# Reading an antibody interface on a bacterial methyltransferase

The surface covered by the binder is a patchwork of helices, loops and strands on a bacterial SAM-dependent methyltransferase, with charged side chains mingled among nonpolar ones. The binder is an antibody Fv, made of heavy-chain and light-chain variable domains.

Target: MRRSRGRIRQLKKLVPPGARFLDVGCNGGFVVEAAREAGLDAWGLEVDGVSLAYAREHYPKNNYFLGLVEDFRPDQGFDLIYTSEVIEHVADVRPFMAAIARLLNPGGVVYVTTPDISHWRRPRDLDRWDGFNPPVHCVYFNPASMRRLLESLGLEVVKKLPAFKPGMKFIARKPR

Starting antibody: VH: EVQLQESGPSLVKPSQTLSLTCSVTGDSVTRGYWSWIRKFPGNKLEYMGYISYNRNTFYHPSLKSRISITRDTSKNQYYLQLNSVTTEDTATYYCARLNLEYWGQGTSVTVSS VL: DIVLTQSPATLSVTPGDSVSLSCRASQSVIIDLHWYQQKSHESPRLLIKYAYSLESGIPSRFSGSGSGTDFTLSINSVETEDFGMYFCQQSYDDPFTFGGGTKLEIK

Co-folded model of the target and the binder:
């Protein structure tokens, strides 16, 4: 919760006040609630019915969608999309990220994090690294492959944030 | 497994209202998006519209003045109503879940005097 | 509305031939383009979603390619069960639209 509030505060600077926010893979709704507390119009999307039931019970003022991001058709797009540690679990990353690109308003931003298999702090014994967890993790990226995916779907990489753990953090923007 | 089944009249007179029902099993009409599609003679498919998990609807612009899609959560059904039909509305009507592989069997509707 | 133009309208082939069916969109749909097969008196059957992704239970002789505005469905070594109508459909923008179809028929 504290780290989520800090990250949301940073990302909020990239969008207008009261902007529409979506957490793709929101789990129990903690990041969604942090976004609402920060004044964003916050939405959560999750495929796991148990996690989303928790979010609805404990954070009922937020909006939620149970299902795949590929299937989500809201009446308005989003100015800020947050997706942390989700993309490595999806069966096909191109439809996943294409859906995010579609859901972004022009000028909107996405924050994406995932394990970085090329990271300089990566454990030499991959069996001990929590970022290397097959079969739970279906896909592994390095910074170049993530950038290629984002750019292939029309998103501009704005920033790659520093990461001390074996992971990567990208901010990308949909052109106006 | 999700299953959809259309029901309703096979013959409707011009200027009347066409009303169809889609019965859903294996999923709840309160989740995702639920569609109506029709196939005209000559194999042309038209996406008519949908109703969402929160009852928002989308209608094809050419049908917007005549179409209504509603649902009944207690029966796990959703409905098509098409007003003021003409012979050009003769088609096979399908219910389908949006972006999924699940379609109903289709119901043939003829609009004729 | 995004217009999908399929070509050819009819394709006459002998079983064993390999074929390609074209779908062109009037504006970019990125990869939100799907392919369906419909045989006489049946509901449409999803073959390929998101330009490339083969649906479970669909034979591997079917494949999809393309992005943006130009898309192709390929059938390697057509079998007798493959004859029928083929439609492309976009889900990028409302309203969703279908192509006019390609009829695959026996020569």
């Amino acid at each position: 919760m504290r780290r989520s509030r800090g990250r949301i505060r940073q990302l909020k600077k990239l969008v207008p006040p009261g902007a529409r926010f979506l957490d793709v893979g929101c789990n129990g709704g903690f990041v969604v609630e942090a976004a609402r507390e920060a004044g964003l119009d916050a939405w959560g999307l999750e495929v796991d019915g148990v996690s989303l039931a928790y979010a609805r019970e404990h954070y009922p003022k937020n909006n939620y969608f149970l299902g795949l991001v590929e299937d989500f058709r809201p009446d308005q797009g989003f100015d800020l999309i947050y997706t942390s540690e989700v993309i490595e679990h999806v069966a096909d990353v191109r439809p996943f990220m294409a859906a995010i690109a579609r859901l972004l308003n022009p000028g909107g931003v996405v924050y994406v994090t995932t394990p970085d298999i090329s990271h300089w702090r990566r454990p030499r014994d991959l069996d001990r690294w929590d970022g290397f967890n097959p079969p739970v993790h279906c896909v592994y990226f390095n910074p170049a492959s993530m950038r290629r995916l984002l750019e292939s779907l029309g998103l501009e990489v704005v920033k790659k944030l520093p990461a001390f753990k074996p992971g990567m953090k990208f901010i990308a923007r949909k052109p106006r | 497994e999700v299953q959809l089944q259309e029901s309703g009249p096979s013959l409707v007179k011009p200027s009347q209202t066409l009303s169809l029902t889609c019965s859903v099993t294996g999923d709840s009409v309160t989740r995702g998006y639920w569609s109506w599609i029709r196939k005209f003679p000559g194999n042309k498919l038209e996406y008519m519209g949908y109703i969402s998990y929160n009852r928002n609807t989308f209608y094809h612009p050419s049908l917007k003045s005549r179409i209504s899609i509603t649902r009944d959560t207690s029966k796990n059904q959703y409905y098509l109503q098409l007003n003021s039909v003409t012979t050009e509305d003769t088609a096979t009507y399908y219910c389908a879940r949006l972006n999924l592989e699940y379609w109903g069997q289709g119901t043939s509707v003829t609009v004729s005097s | 509305d995004i217009v999908l133009t399929q070509s050819p309208a009819t394709l006459s082939v002998t079983p064993g031939d390999s074929v390609s069916l074209s779908c062109r969109a009037s504006q970019s749909v990125i990869i939100d383009l799907h392919w369906y097969q419909q045989k006489s008196h049946e509901s449409p059957r999803l073959l390929i979603k998101y330009a490339y992704s083969l649906e479970s239970g669909i034979p591997s002789r079917f494949s999809g390619s393309g992005s943006g505005t130009d898309f192709t469905l390929s059938i390697n070594s057509v079998e007798t069960e493959d004859f029928g109508m083929y439609f492309c459909q976009q889900s990028y923008d409302d309203p969703f639209t279908f192509g006019g179809g390609t009829k695959l028929e026996i020569k």

All structures and binding effects described here are computed, and none is measured. Residues are numbered sequentially along each chain. Each mutant is compared with the parent sequence, meaning the best design so far. At the outset, the model cannot place the antibody on the target with confidence.

## 1. Heavy-chain F58Y

Q: What comes of adding a hydroxyl to this CDR-H2 ring, through heavy-chain F58Y?

A: A predicted loss. Neither version docks convincingly, so there are no contacts to explain the difference. The parent sequence stays.

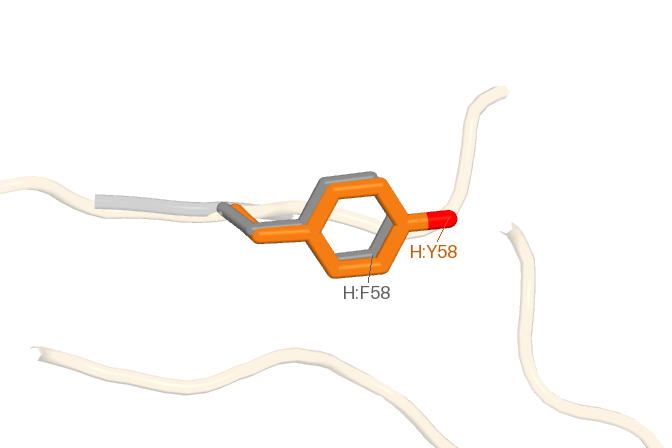
Heavy-chain F58Y, with the old side chain gray and the new one orange; target residues, blue in these close-ups, are too distant to appear here. Each close-up shows one of several predicted models, with close polar atoms joined by dashes; only those that persist from model to model count as bonds in the text.

## 2. Heavy-chain L100N

Q: How does heavy-chain L100N fare, trading a CDR-H3 leucine for a polar amide?

A: The mutant is a poorer predicted binder and is set aside. Its placement is as uncertain as that of the parent sequence, leaving the cause unknown.

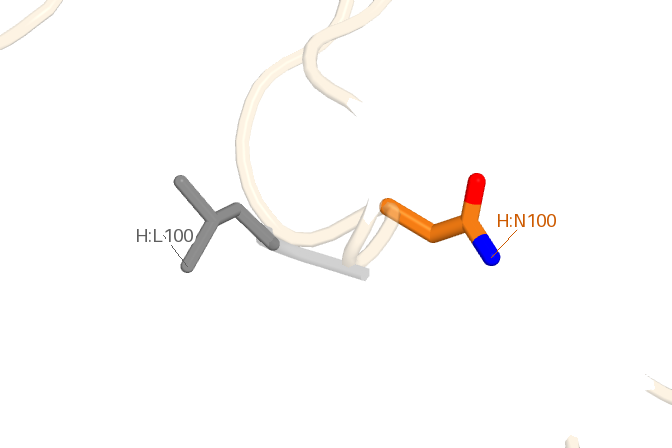
Heavy-chain L100N, with the old binder laid onto the new pose and no target residue near enough to draw.

## 3. Heavy-chain L98M

Q: Also in CDR-H3, what does heavy-chain L98M do?

A: It is predicted to impair binding. Methionine is still nonpolar, though longer and more flexible. With no reliable pose for either version, we cannot tie that difference to a contact. Leucine remains.

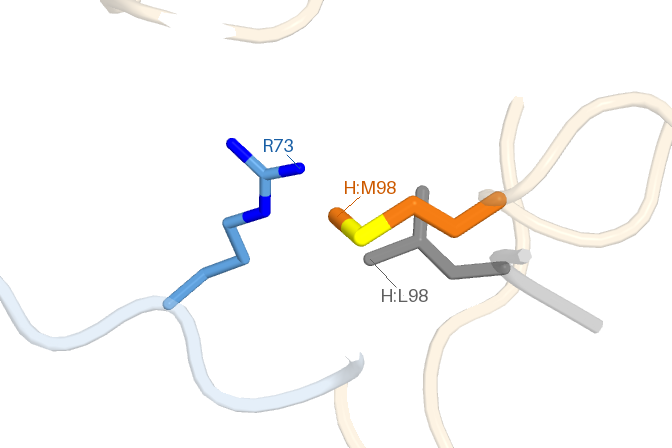
Heavy-chain L98M beside target R73.

## 4. Heavy-chain F58Y with light-chain D32V and S91D

Q: Suppose heavy-chain F58Y is combined with light-chain D32V in CDR-L1 and S91D in CDR-L3. What follows?

A: A predicted gain, and all three substitutions enter the parent sequence. The antibody now has a pose we can interpret. Light-chain D91 forms a salt bridge with target R73, which the uncharged serine could not do. Light-chain V32 grazes target A98 and R102, while heavy-chain Y58 makes no consistent contact.

The salt bridge is an attractive explanation, especially since F58Y alone gives a predicted loss. But neither light-chain substitution is tested by itself, so the credit belongs to the combination.

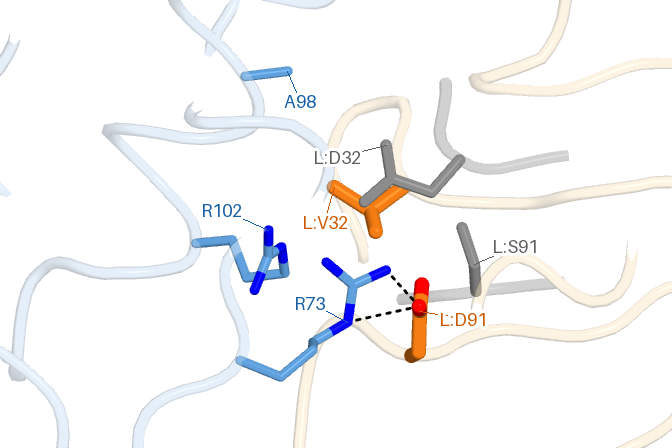
Light-chain S91D and D32V with target R73, A98 and R102.

## 5. Light-chain Y50V

Q: What happens when light-chain Y50V puts a small branched side chain in CDR-L2?

A: Binding is predicted to be greatly impaired, so tyrosine stays. In the parent sequence it lies against E70, P95 and A98 on the target's helices and hydrogen-bonds to the E70 backbone. With valine, the pose becomes unreliable. Valine has neither the broad ring nor the hydroxyl, and losing either could matter.

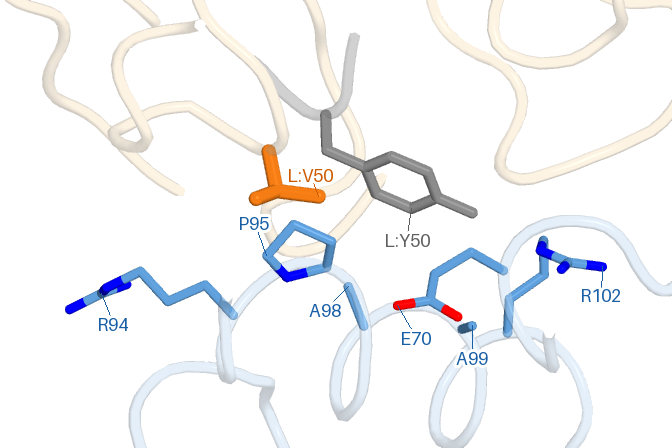
Light-chain Y50V among target E70, R94, P95, A98, A99 and R102.

## 6. Light-chain Y92F

Q: Light-chain Y92F, in CDR-L3, keeps the ring and removes the hydroxyl. What is the effect?

A: A large predicted loss, and the substitution is dropped. The tyrosine rests against target R102, whereas the mutant cannot be placed with confidence. Phenylalanine should be able to pack similarly, so that contact does not explain the result. The hydroxyl seems to matter, although it has no evident partner in this pose.

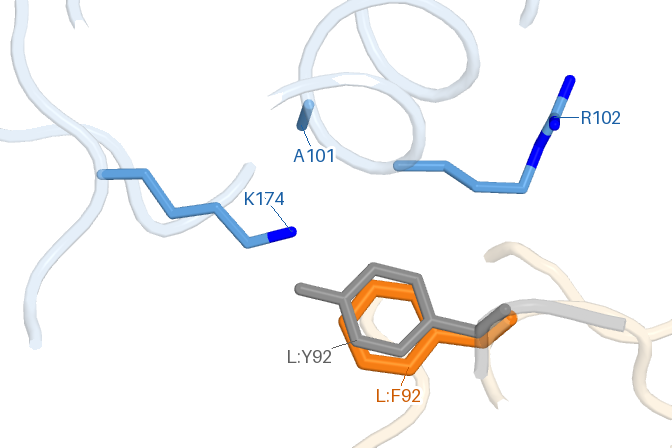
Light-chain Y92F near target A101, R102 and K174.

## 7. Light-chain D94N

Q: What about light-chain D94N, which removes a CDR-L3 charge while keeping the shape?

A: This mutant is a better predicted binder and becomes the parent sequence. Neither aspartate nor asparagine touches the target consistently. An effect on the loop's conformation or charge is possible, but the contacts offer no explanation.

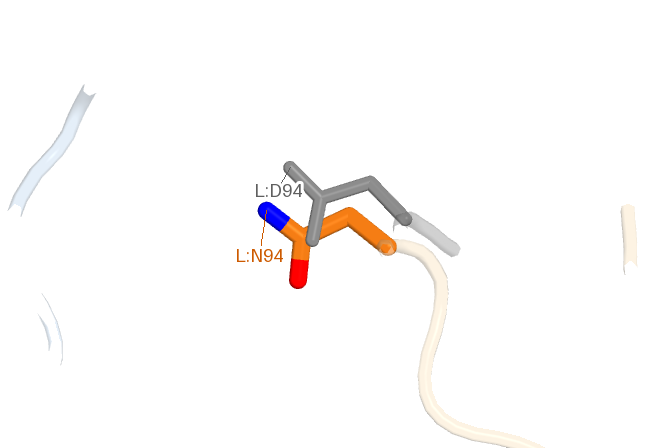
Light-chain D94N, with no target residue close enough to show.

## 8. Light-chain Y50L

Q: Leucine is larger than valine. How does light-chain Y50L perform in CDR-L2?

A: It is a far poorer predicted binder and is discarded. Tyrosine's packing against target E70, P95 and A98 gives way to an uncertain pose. Taken together, valine and leucine suggest that nonpolar character is insufficient here, and that the site favors tyrosine's flat ring, its hydroxyl or both.

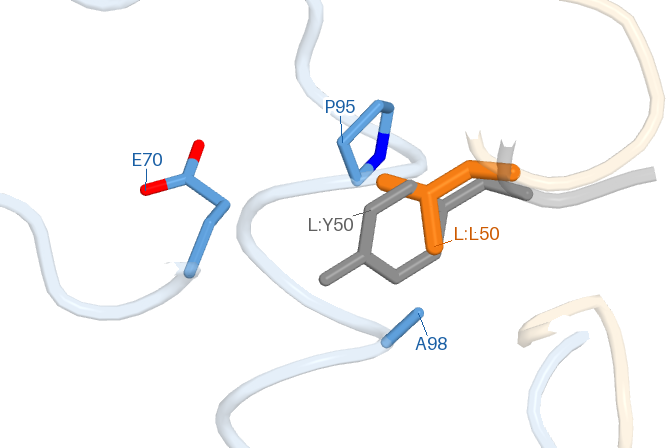
Light-chain Y50L with target E70, P95 and A98.

## 9. Light-chain D91Y

Q: What results from light-chain D91Y, exchanging a CDR-L3 acid for an aromatic ring?

A: The predicted loss is large, and aspartate is retained. Its salt bridge to target R73 is impossible for neutral tyrosine, and the mutant has no dependable pose. This supports a role for the charge pair, though the added bulk could also be responsible.

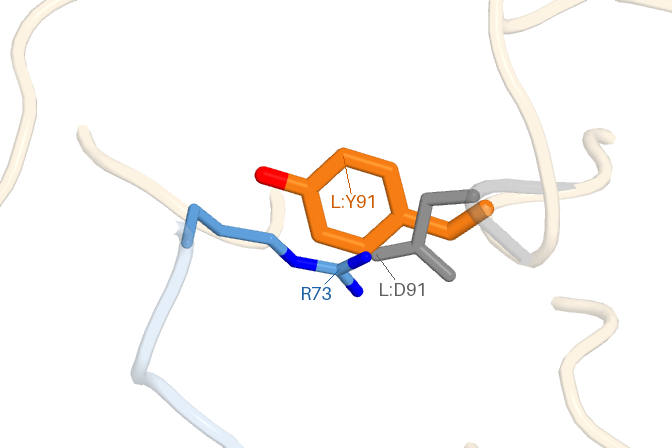
Light-chain D91Y next to target R73.

## 10. Light-chain I30Y

Q: In CDR-L1, what does the larger side chain of light-chain I30Y bring?

A: It is predicted to impair binding severely. Isoleucine sits against target A98 and L153, a nonpolar match, while the tyrosine mutant finds no convincing placement. A long ring with a polar tip may fit this patch badly. The parent sequence keeps isoleucine.

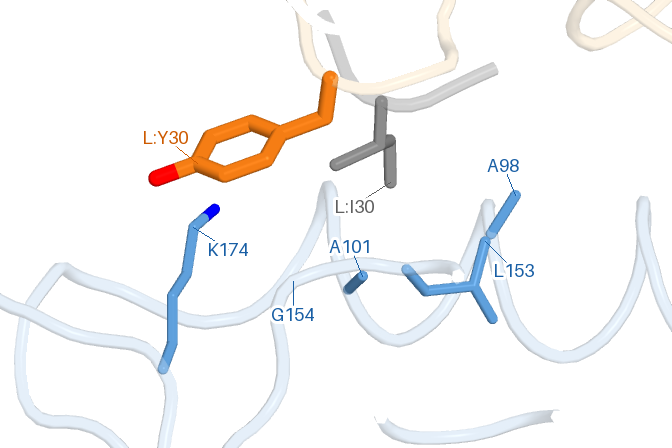
Light-chain I30Y near target A98, A101, L153, G154 and K174.

## 11. Light-chain I31L

Q: Next door in CDR-L1, light-chain I31L swaps one isomer for another. How does it compare?

A: There is a predicted loss, so isoleucine stays. It packs against target R94, A98 and L153, whereas leucine keeps R94 and L153 but loses A98. Neighboring light-chain I30 also loses its contact with L153. Since the isomers have the same volume, the position of the branch probably determines how well both residues sit.

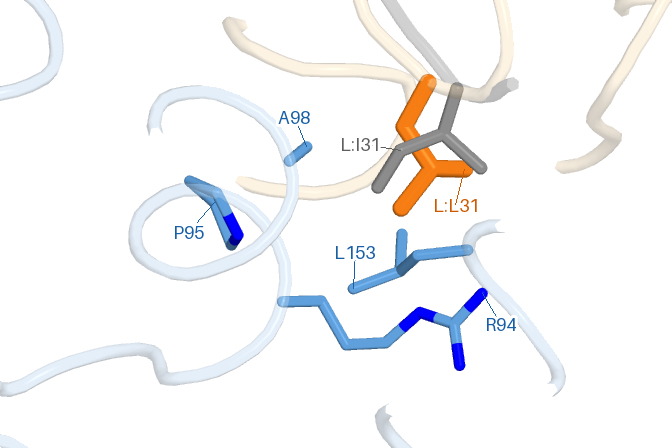
Light-chain I31L with target R94, P95, A98 and L153.

## 12. Heavy-chain Y53W and L98M with light-chain Y92M

Q: What is the joint effect of heavy-chain Y53W in CDR-H2, heavy-chain L98M in CDR-H3 and light-chain Y92M in CDR-L3?

A: The mutant is a much poorer predicted binder, and none of the three is kept. In the parent sequence, heavy-chain Y53 meets target F65, heavy-chain L98 meets R73, and light-chain Y92 meets R102. With all three changed, the pose is no longer trustworthy. Earlier results make positions 98 and 92 suspects, but we cannot divide the blame or judge tryptophan separately.

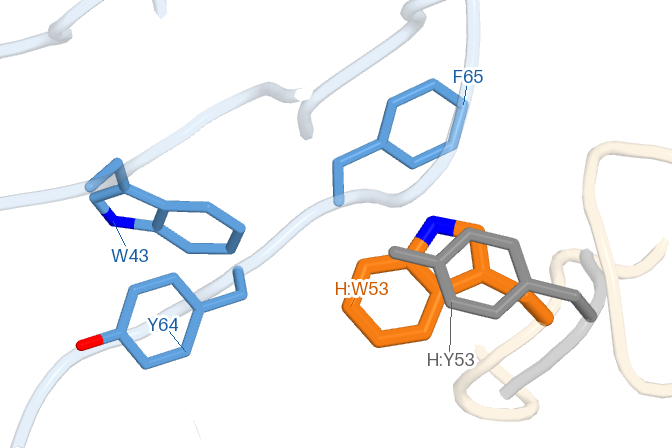
Heavy-chain Y53W near target W43, Y64 and F65.

## 13. Light-chain D93T

Q: Light-chain D93T replaces a CDR-L3 acid with a small neutral residue. What happens?

A: It is predicted to improve binding and is carried forward. Neither side chain has a lasting target contact, so the interface does not reveal why. As with D94N, an indirect effect of removing charge from the loop is plausible but unproven.

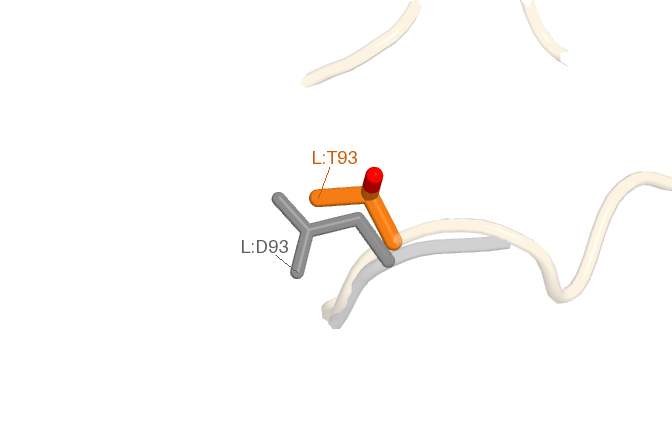
Light-chain D93T, with no target residue within drawing range.

## 14. Light-chain F96N

Q: What follows when light-chain F96N replaces a CDR-L3 ring with a small amide?

A: A predicted gain, which joins the parent sequence. Phenylalanine only brushes target R73, and asparagine makes no regular contact. The additions lie elsewhere: heavy-chain Y33 now packs against target F72, and light-chain D91 gains a salt bridge to R102. Removing the ring may let its neighbors settle closer to the target.

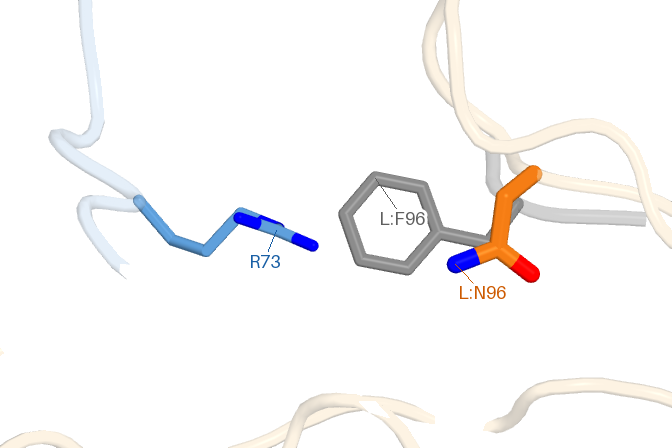
Light-chain F96N beside target R73.

## What this target wants

The best design overall carries heavy-chain F58Y and light-chain D32V, S91D, D93T, D94N and F96N. It is a far better predicted binder than the starting antibody, and its modelled interface is moderately confident.

Final antibody: VH: EVQLQESGPSLVKPSQTLSLTCSVTGDSVTRGYWSWIRKFPGNKLEYMGYISYNRNTYYHPSLKSRISITRDTSKNQYYLQLNSVTTEDTATYYCARLNLEYWGQGTSVTVSS VL: DIVLTQSPATLSVTPGDSVSLSCRASQSVIIVLHWYQQKSHESPRLLIKYAYSLESGIPSRFSGSGSGTDFTLSINSVETEDFGMYFCQQDYTNPNTFGGGTKLEIK

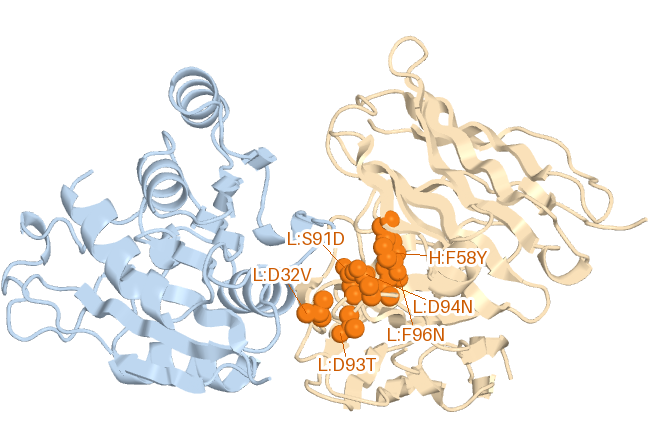
The final complex, with the target pale blue, the antibody pale orange and side chains that differ from the start shown as orange spheres.

The predictions favor an interface built around two target arginines, R73 and R102, with an acid at light-chain 91 pairing with both. Heavy-chain Y33 and Y50 pack against R73 and hydrogen-bond to its backbone, heavy-chain L98 adds packing, and heavy-chain N99 hydrogen-bonds to R73 and D71. Heavy-chain Y33 and Y53 cover target F65. Of these heavy-chain positions, only 98 is tested alone, and leucine is preferred to methionine there.

On the light chain, the predictions favor tyrosine at 50 and 92. In the final model, Y50 covers target E70, P95 and A98 and hydrogen-bonds to R102. Y92 packs against R102 and hydrogen-bonds to K174, a possible reason for keeping its hydroxyl. The untested light-chain Y52 contacts target D92 and R94. Isoleucines at light-chain 30 and 31 suit the nonpolar patch at target A98 and L153.

Small neutral polar residues are favored at light-chain 93, 94 and 96, although none contacts the target steadily. The light-chain changes to avoid, by these predictions, are an aliphatic residue at 50, loss of the hydroxyl at 92, a bulky ring at 30 or 91, and shifted branching at 31.